The binder covers a mostly helical face of the Sigma D regulator from Gammaproteobacteria, where nonpolar side chains lie among acidic and polar ones. It is a 122-residue nanobody, numbered sequentially rather than by an antibody scheme. All structures and binding effects here are computed, not measured.

Target: MLDTCTIEERWSGVNDMIERWLEERQKLIVEFCAAGEDHKSAEQLHKRLQNFCQLLVDYVCAGHFEVYYQLLREAEEFKDGSANIAQGLLPELNENTSIAMEFHDQYAETDPSTPLNDLSTKLSKLGETLELRFEIEDRLIDVMHNAHKAVVASEA

Starting binder: EVQLVESGGGVVQPGGSLRLSCAASGFTLSKHPMYWYRQAAGIERELIASISLTGSTSYADSVKGRFTISRDNSENTMYLQMNSLRAEDTGLYYCVKVGLDKELGYPYFPVWGQGTLVTVSS

This is the structural model for those sequences.
Amino acid sequence: MLDTCTIEERWSGVNDMIERWLEERQKLIVEFCAAGEDHKSAEQLHKRLQNFCQLLVDYVCAGHFEVYYQLLREAEEFKDGSANIAQGLLPELNENTSIAMEFHDQYAETDPSTPLNDLSTKLSKLGETLELRFEIEDRLIDVMHNAHKAVVASEA
Amino acid sequence: EVQLVESGGGVVQPGGSLRLSCAASGFTLSKHPMYWYRQAAGIERELIASISLTGSTSYADSVKGRFTISRDNSENTMYLQMNSLRAEDTGLYYCVKVGLDKELGYPYFPVWGQGTLVTVSS
């Protein structure tokens, strides 16, 4: 009972981190959609791609070096196998990152004179990649929430 | 090659301030998310501050409101301003470059500096 309040207090900081991170995901989605819209000029299109690629790198790095790292640290405290489940999801996220960063490598530093003949195809592929990524990340979050709920219930 | 050199650590009394610097060479600092980590004796490294490509900053709860990360792109240098220092802030402070490099794989290994020691003691 008493340790339930302590567990909730530690988890509160993790929930705040996840909320901030999911707000960044929303910004990424908005800029993704904007990059796929008709643009009035090559300059506008390239500016959108630069903005999107910056958000893409920021989101991907926040995942690997802030969020996933912190979630694994917290999972180890549960000592219920949730850390192993969460670690099992990381290879899929690593593979996903490699695919997403191919887009970044191609489009992050283009200028208005650069032809973008395959952009629509590349954006469609990236959209599928990001959708899969968000599903894996949501599973990671769910694993952690379920482990937290199980620990709280067993201490009741 | 890619190098990060931290400086500015030292001994300070509780409530004092320090400004750490991370000089980067071999890459353009503003093209990469950058991080500060610290490590106290017997404890794993802790992420304490980050600055994104878009300039957004994030802080660990233990330092929020007291520490400020920033960068100066003309000097290719990142800073950590540490105010209202406490004994628990004692440790080795590392700056970390995180980037996406095909040759190193995705996600690739962070490049760490050598660290600068901060000691907060009365």

At the start, the binder's CDR1 loop meets target V57, C61, F65, E66 and E109. CDR2 sits by target D58 and E66, and CDR3 reaches across to the target helix bearing S98 and M101.

Round 1 swaps S50Y in CDR2 and L100A in CDR3, and as a result predicted affinity falls sharply. Binder S50 hydrogen-bonds to target E66, and L100 rests on target V57 and M101. The variant cannot be placed reliably, so crowding by tyrosine and lost packing from alanine are only possible explanations. The starting design remains the baseline.

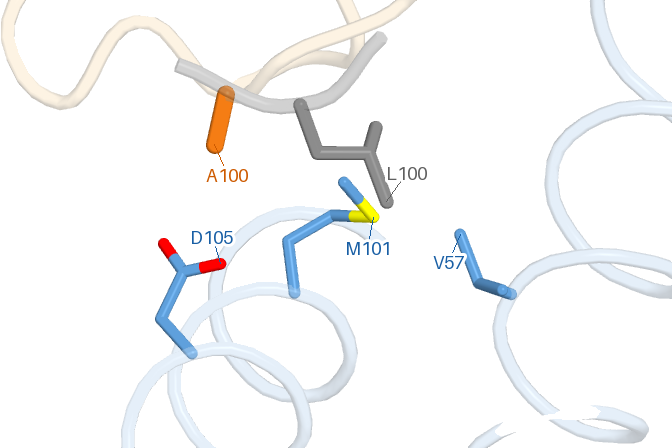
L100A beside target V57, M101 and D105, with the old side chain gray, the new one orange and target residues blue. Dashes in these pictures mark polar contacts in a single prediction; the text follows the consensus of the predictions, so the two can differ.

Round 2 pairs S52Y with F109L, a change predicted to enhance affinity. In CDR2, S52 hydrogen-bonds to target D58, whereas Y52 lies against D58 and extends its hydroxyl to target E66. Binder S50 loses its bond to that glutamate, and binder L53 its packing on the aspartate. Neither residue at CDR3 position 109 makes a lasting contact here, so tyrosine is the likelier contributor, though it is not tested alone. Both swaps enter the baseline.

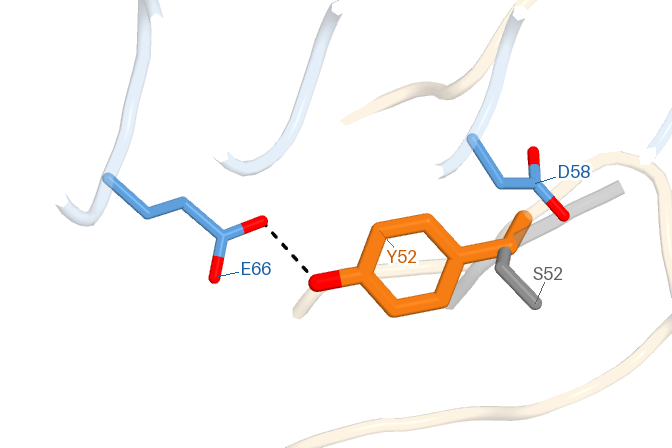
S52Y with target D58 and E66.

In round 3, G99S and L100I in CDR3 probably leave the modelled binder holding the target more tightly. Binder S99 has no stable contact, while position 100 shifts from target V60 and C61 to T97 and M101. In CDR2, S50 and S58 gain hydrogen bonds to target E66, and Y52 meets target A62. Binder Y35 and Y106 give up contacts. The gain may reflect a reseating of the loops, and both swaps carry forward.

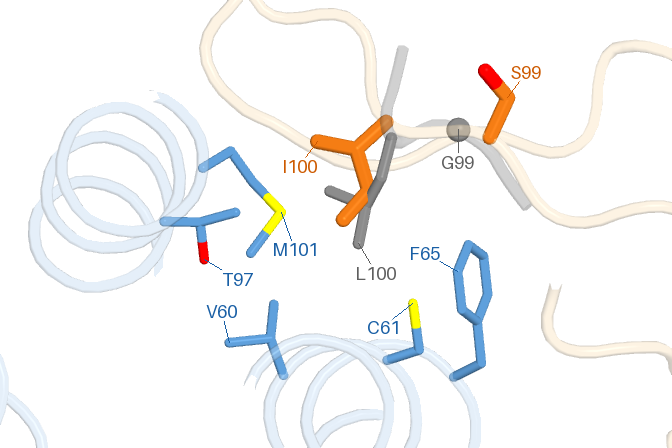
L100I and G99S with target V60, C61, F65, T97 and M101.

Round 4 makes the CDR3 swap Y106T, and computed affinity holds. The tyrosine leans on target N94, which threonine only grazes, so the ring appears dispensable in this setting. The baseline keeps Y106.

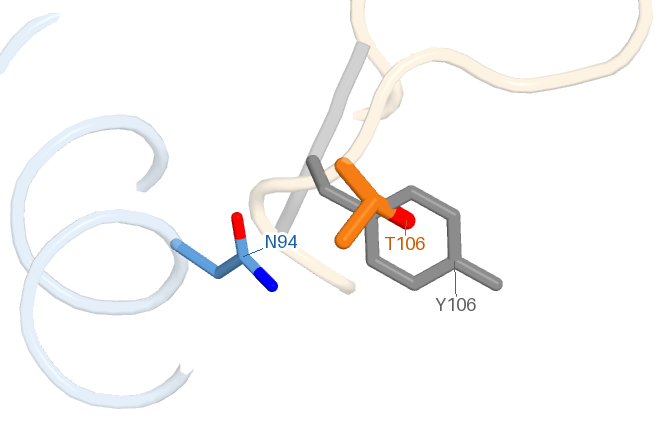
Y106T with target N94.

Round 5 tries P110D in CDR3, which is affinity-enhancing in the modelled complex. Neither residue steadily touches the target, so direct contacts do not explain the result. The backbone of binder G105 gains a hydrogen bond to target S98, perhaps because replacing proline lets the loop settle differently. D110 joins the baseline.

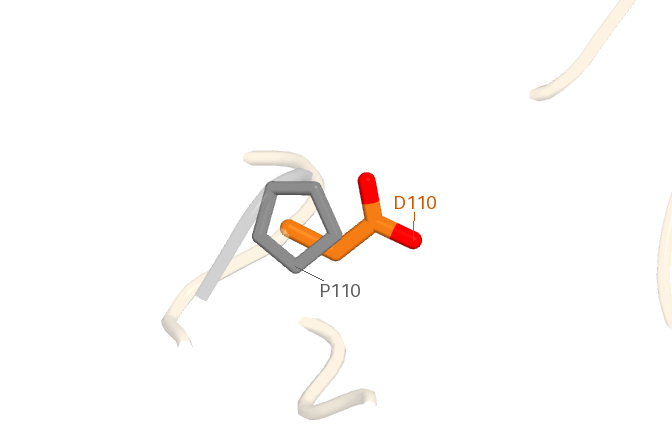
P110D, with no target residue near enough to draw.

In round 6, P33V in CDR1 and L53F in CDR2 are expected to loosen binding. Binder P33 covers target V57 and C61, but valine retains only C61. Binder F53 repeats leucine's contacts with target Q54, V57 and D58, and binder V98 comes off target C61. Thinner nonpolar packing may be the cost, and both swaps are dropped.

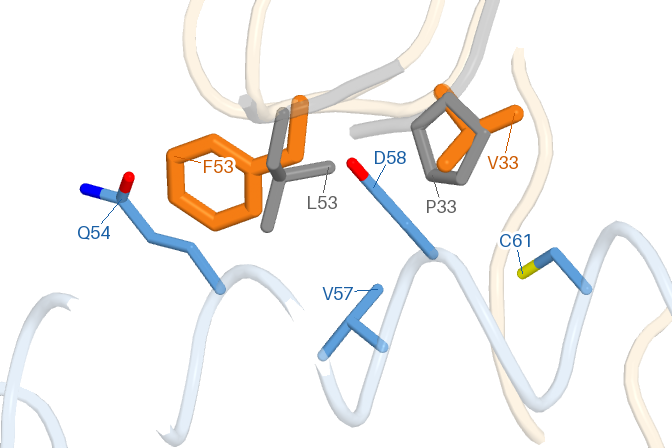
L53F and P33V with target Q54, V57, D58 and C61.

Round 7 combines K31N in CDR1 with L104S in CDR3, and predicted affinity stays about level. Binder K31's salt bridge to target E109 disappears, while position 104 only brushes the target with either side chain. New packing, including binder L47 on target E66, may compensate, or the bridge may be worth little. The baseline stands.

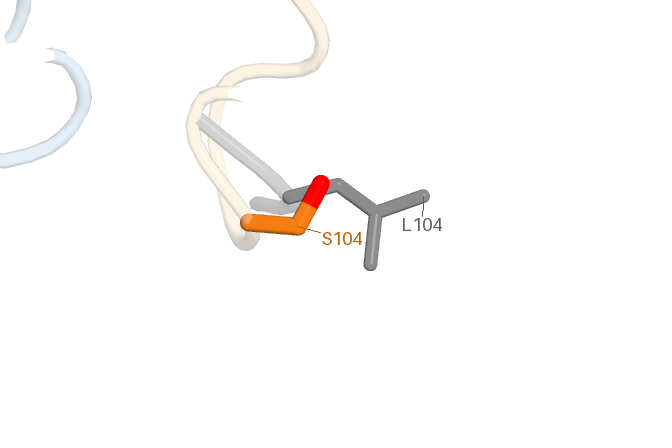
L104S, with no target residue close enough to show.

Round 8 brings S50N and Y106L, a change computed to be roughly affinity-neutral. The amide of binder N50 preserves the hydrogen bond to target E66, and L106 skims target H64 and N94 as tyrosine does. Both seem to fill the old roles, and neither is adopted.

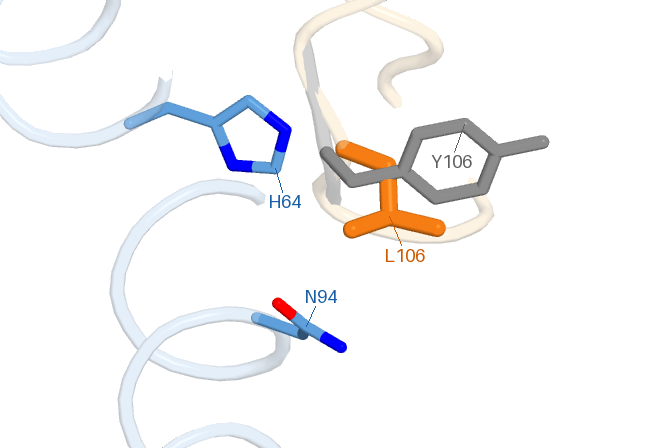
Y106L with target H64 and N94.

In round 9, K31H and Y35V in CDR1 probably leave the binder less tightly bound in the model. Histidine loses the salt bridge to target E109, and valine gives up tyrosine's contact with target F65. Binder S50 and V98 also lose contacts. Since round 7 tolerates losing the bridge, suspicion falls on the missing ring. The pair is set aside.

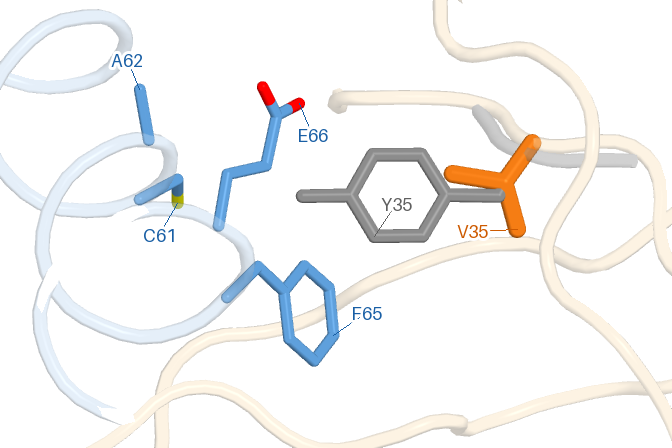
Y35V with target C61, A62, F65 and E66.

Round 10 swaps S58K in CDR2 and G105I in CDR3, and predicted affinity decreases. Binder K58 lies against target E66 without a salt bridge, forfeiting serine's hydrogen bond. Binder I105 touches target N94 and S98, but the backbone bonds from binder positions 102 and 105 to target S98 vanish. The added bulk apparently does not repay those losses, and the baseline is unchanged.

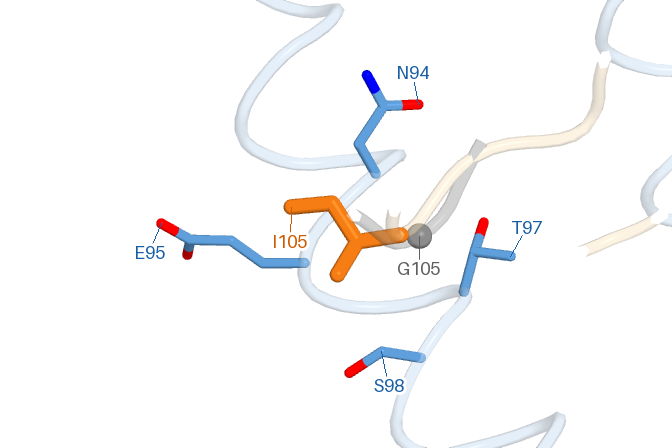
G105I with target N94, E95, T97 and S98.

Round 11 tests Y35N with Y52R, an affinity-reducing change in the computed complex. Binder R52 forms salt bridges with target E24 and E66, but N35 leaves target F65 and S50 loses its bond to target E66. Matching the surface's charge seems not to make up for removing the aromatic rings. Neither swap is kept.

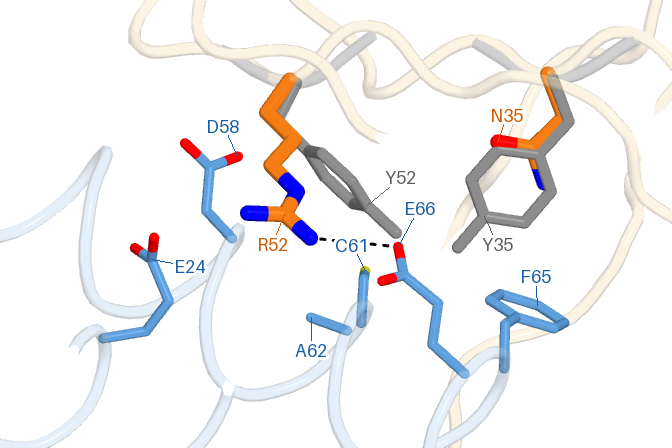
Y52R and Y35N with target E24, D58, C61, A62, F65 and E66.

In round 12, Y52S and I100L are expected to leave binding far weaker. Binder S52 bonds to target D58 but no longer reaches A62 or E66. Binder L100 keeps target M101 while trading V60 and C61 for H104, and CDR3 loses its backbone bonds to target S98. Loosening both loops at once could explain the size of the drop. The baseline retains Y52 and I100.

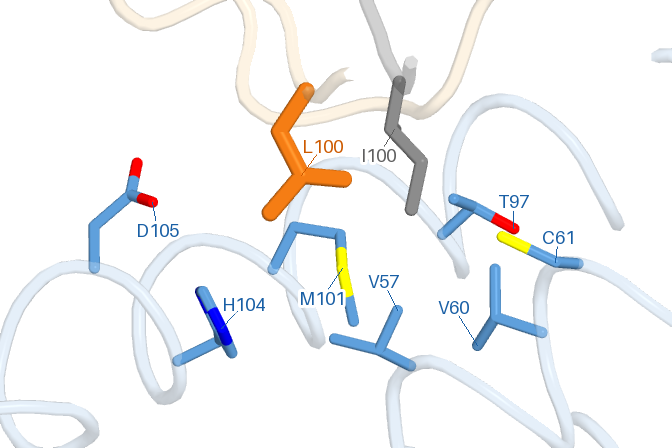
I100L with target V57, V60, C61, T97, M101, H104 and D105.

Round 13 introduces Y52T and V98L, and as a result modelled affinity drops steeply. In CDR3, L98 keeps valine's contacts with target C61 and F65. Binder T52, like serine, engages only target D58, and binder positions 50, 52 and 58 all lose their hydrogen bonds to target E66. With round 12, this suggests that a small hydroxyl residue cannot replace tyrosine's reach. Both swaps are discarded.

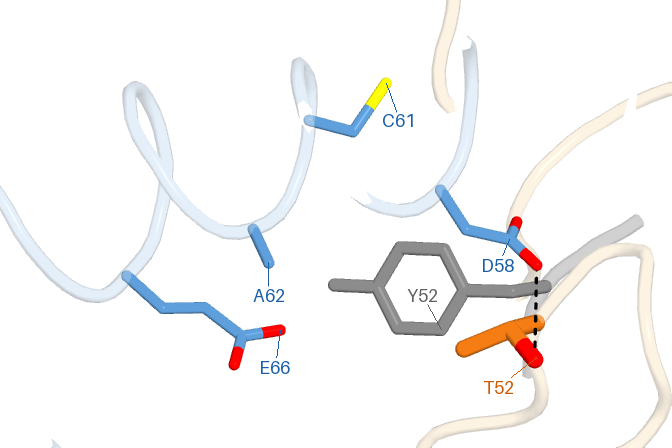
Y52T with target D58, C61, A62 and E66.

Round 14 pairs Y35R with G105H, a change predicted to reduce affinity. Binder R35 stays against target F65 and bonds to its backbone, while H105 spreads over target S98, M101, E102 and D105, hydrogen-bonding to the last. However, binder P33 and V98 leave target C61, and Y52 loses packing on target E66. The new contacts may come at the expense of the central fit. The baseline stays.

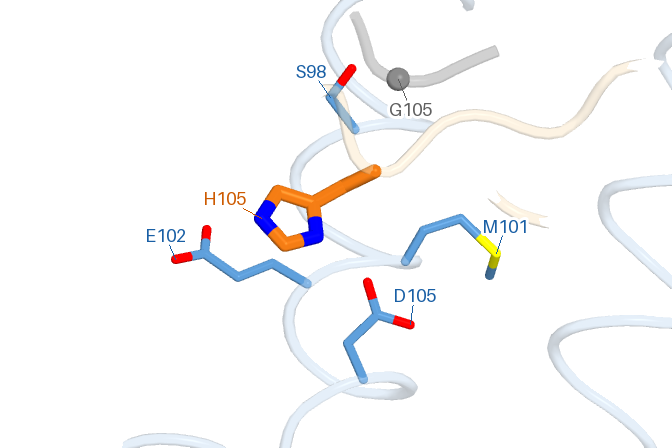
G105H with target S98, M101, E102 and D105, the old binder overlaid on the new pose.

In round 15, Y35F and L104F probably leave the modelled binding about as tight. Binder F35 still rests on target F65, while F104 merely grazes target N94 and so seems to find little surface to bury. Neither carries forward.

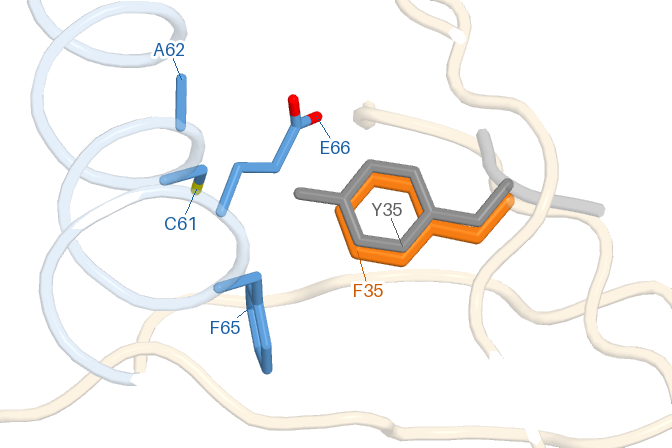
Y35F with target C61, A62, F65 and E66.

Round 16 makes Y35F alone, and computed affinity holds. The ring again stays on target F65, while binder Y52 gains contact with target C61 and binder V98 loses it. The hydroxyl at binder position 35 thus appears unnecessary. The baseline keeps tyrosine.

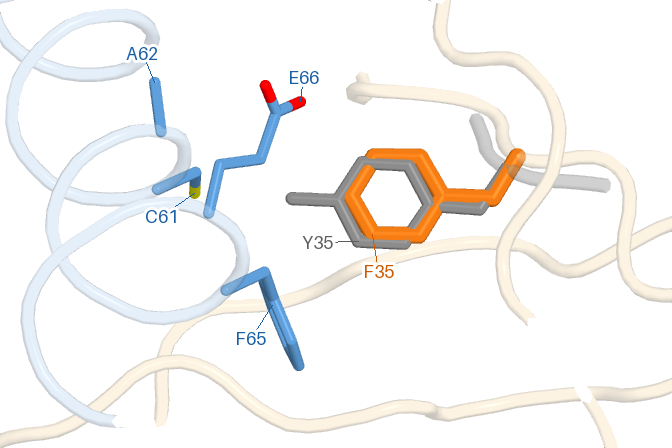
The single swap Y35F with target C61, A62, F65 and E66.

The best design in the series is the baseline from round 5. It carries S52Y, G99S, L100I, F109L and P110D, has a confidently modelled interface, and is predicted to bind far better than the start.

Final binder: EVQLVESGGGVVQPGGSLRLSCAASGFTLSKHPMYWYRQAAGIERELIASIYLTGSTSYADSVKGRFTISRDNSENTMYLQMNSLRAEDTGLYYCVKVSIDKELGYPYLDVWGQGTLVTVSS

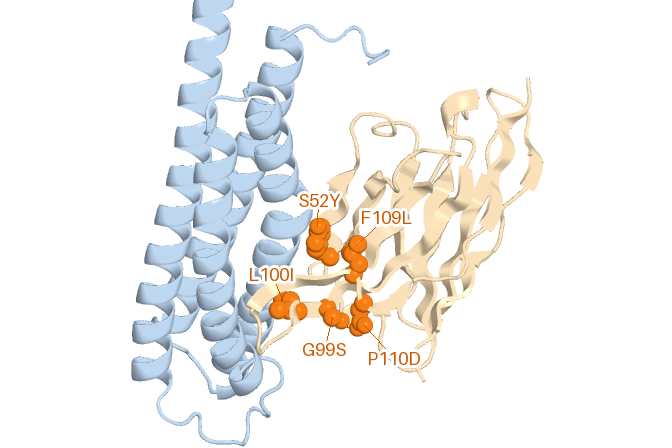
The final complex, with the target pale blue, the binder pale orange and side chains that differ from the start as orange spheres.

The predictions favor a binder that covers target V57, V60, C61, F65 and M101 with compact nonpolar side chains, here P33, V98, I100 and P107, and sets an aromatic ring, tyrosine or phenylalanine, at position 35. Binder L109 also meets target F65 in the final model. In CDR2 they favor tyrosine at 52, spanning target D58, A62 and E66, with small hydrogen-bond donors at 50 and 58 facing that glutamate. In CDR3 they favor aspartate over proline at 110 and glycine at 105, in a loop whose backbone bonds to target S98 and whose K102 pairs with target D105.

Binder positions 104 and 106 appear tolerant, and the K31 salt bridge seems optional. The predictions disfavor small residues at binder 52, nonaromatic ones at 35, bulk at 105, and new charged contacts gained at the cost of central packing, although each of these cautions rests on paired swaps.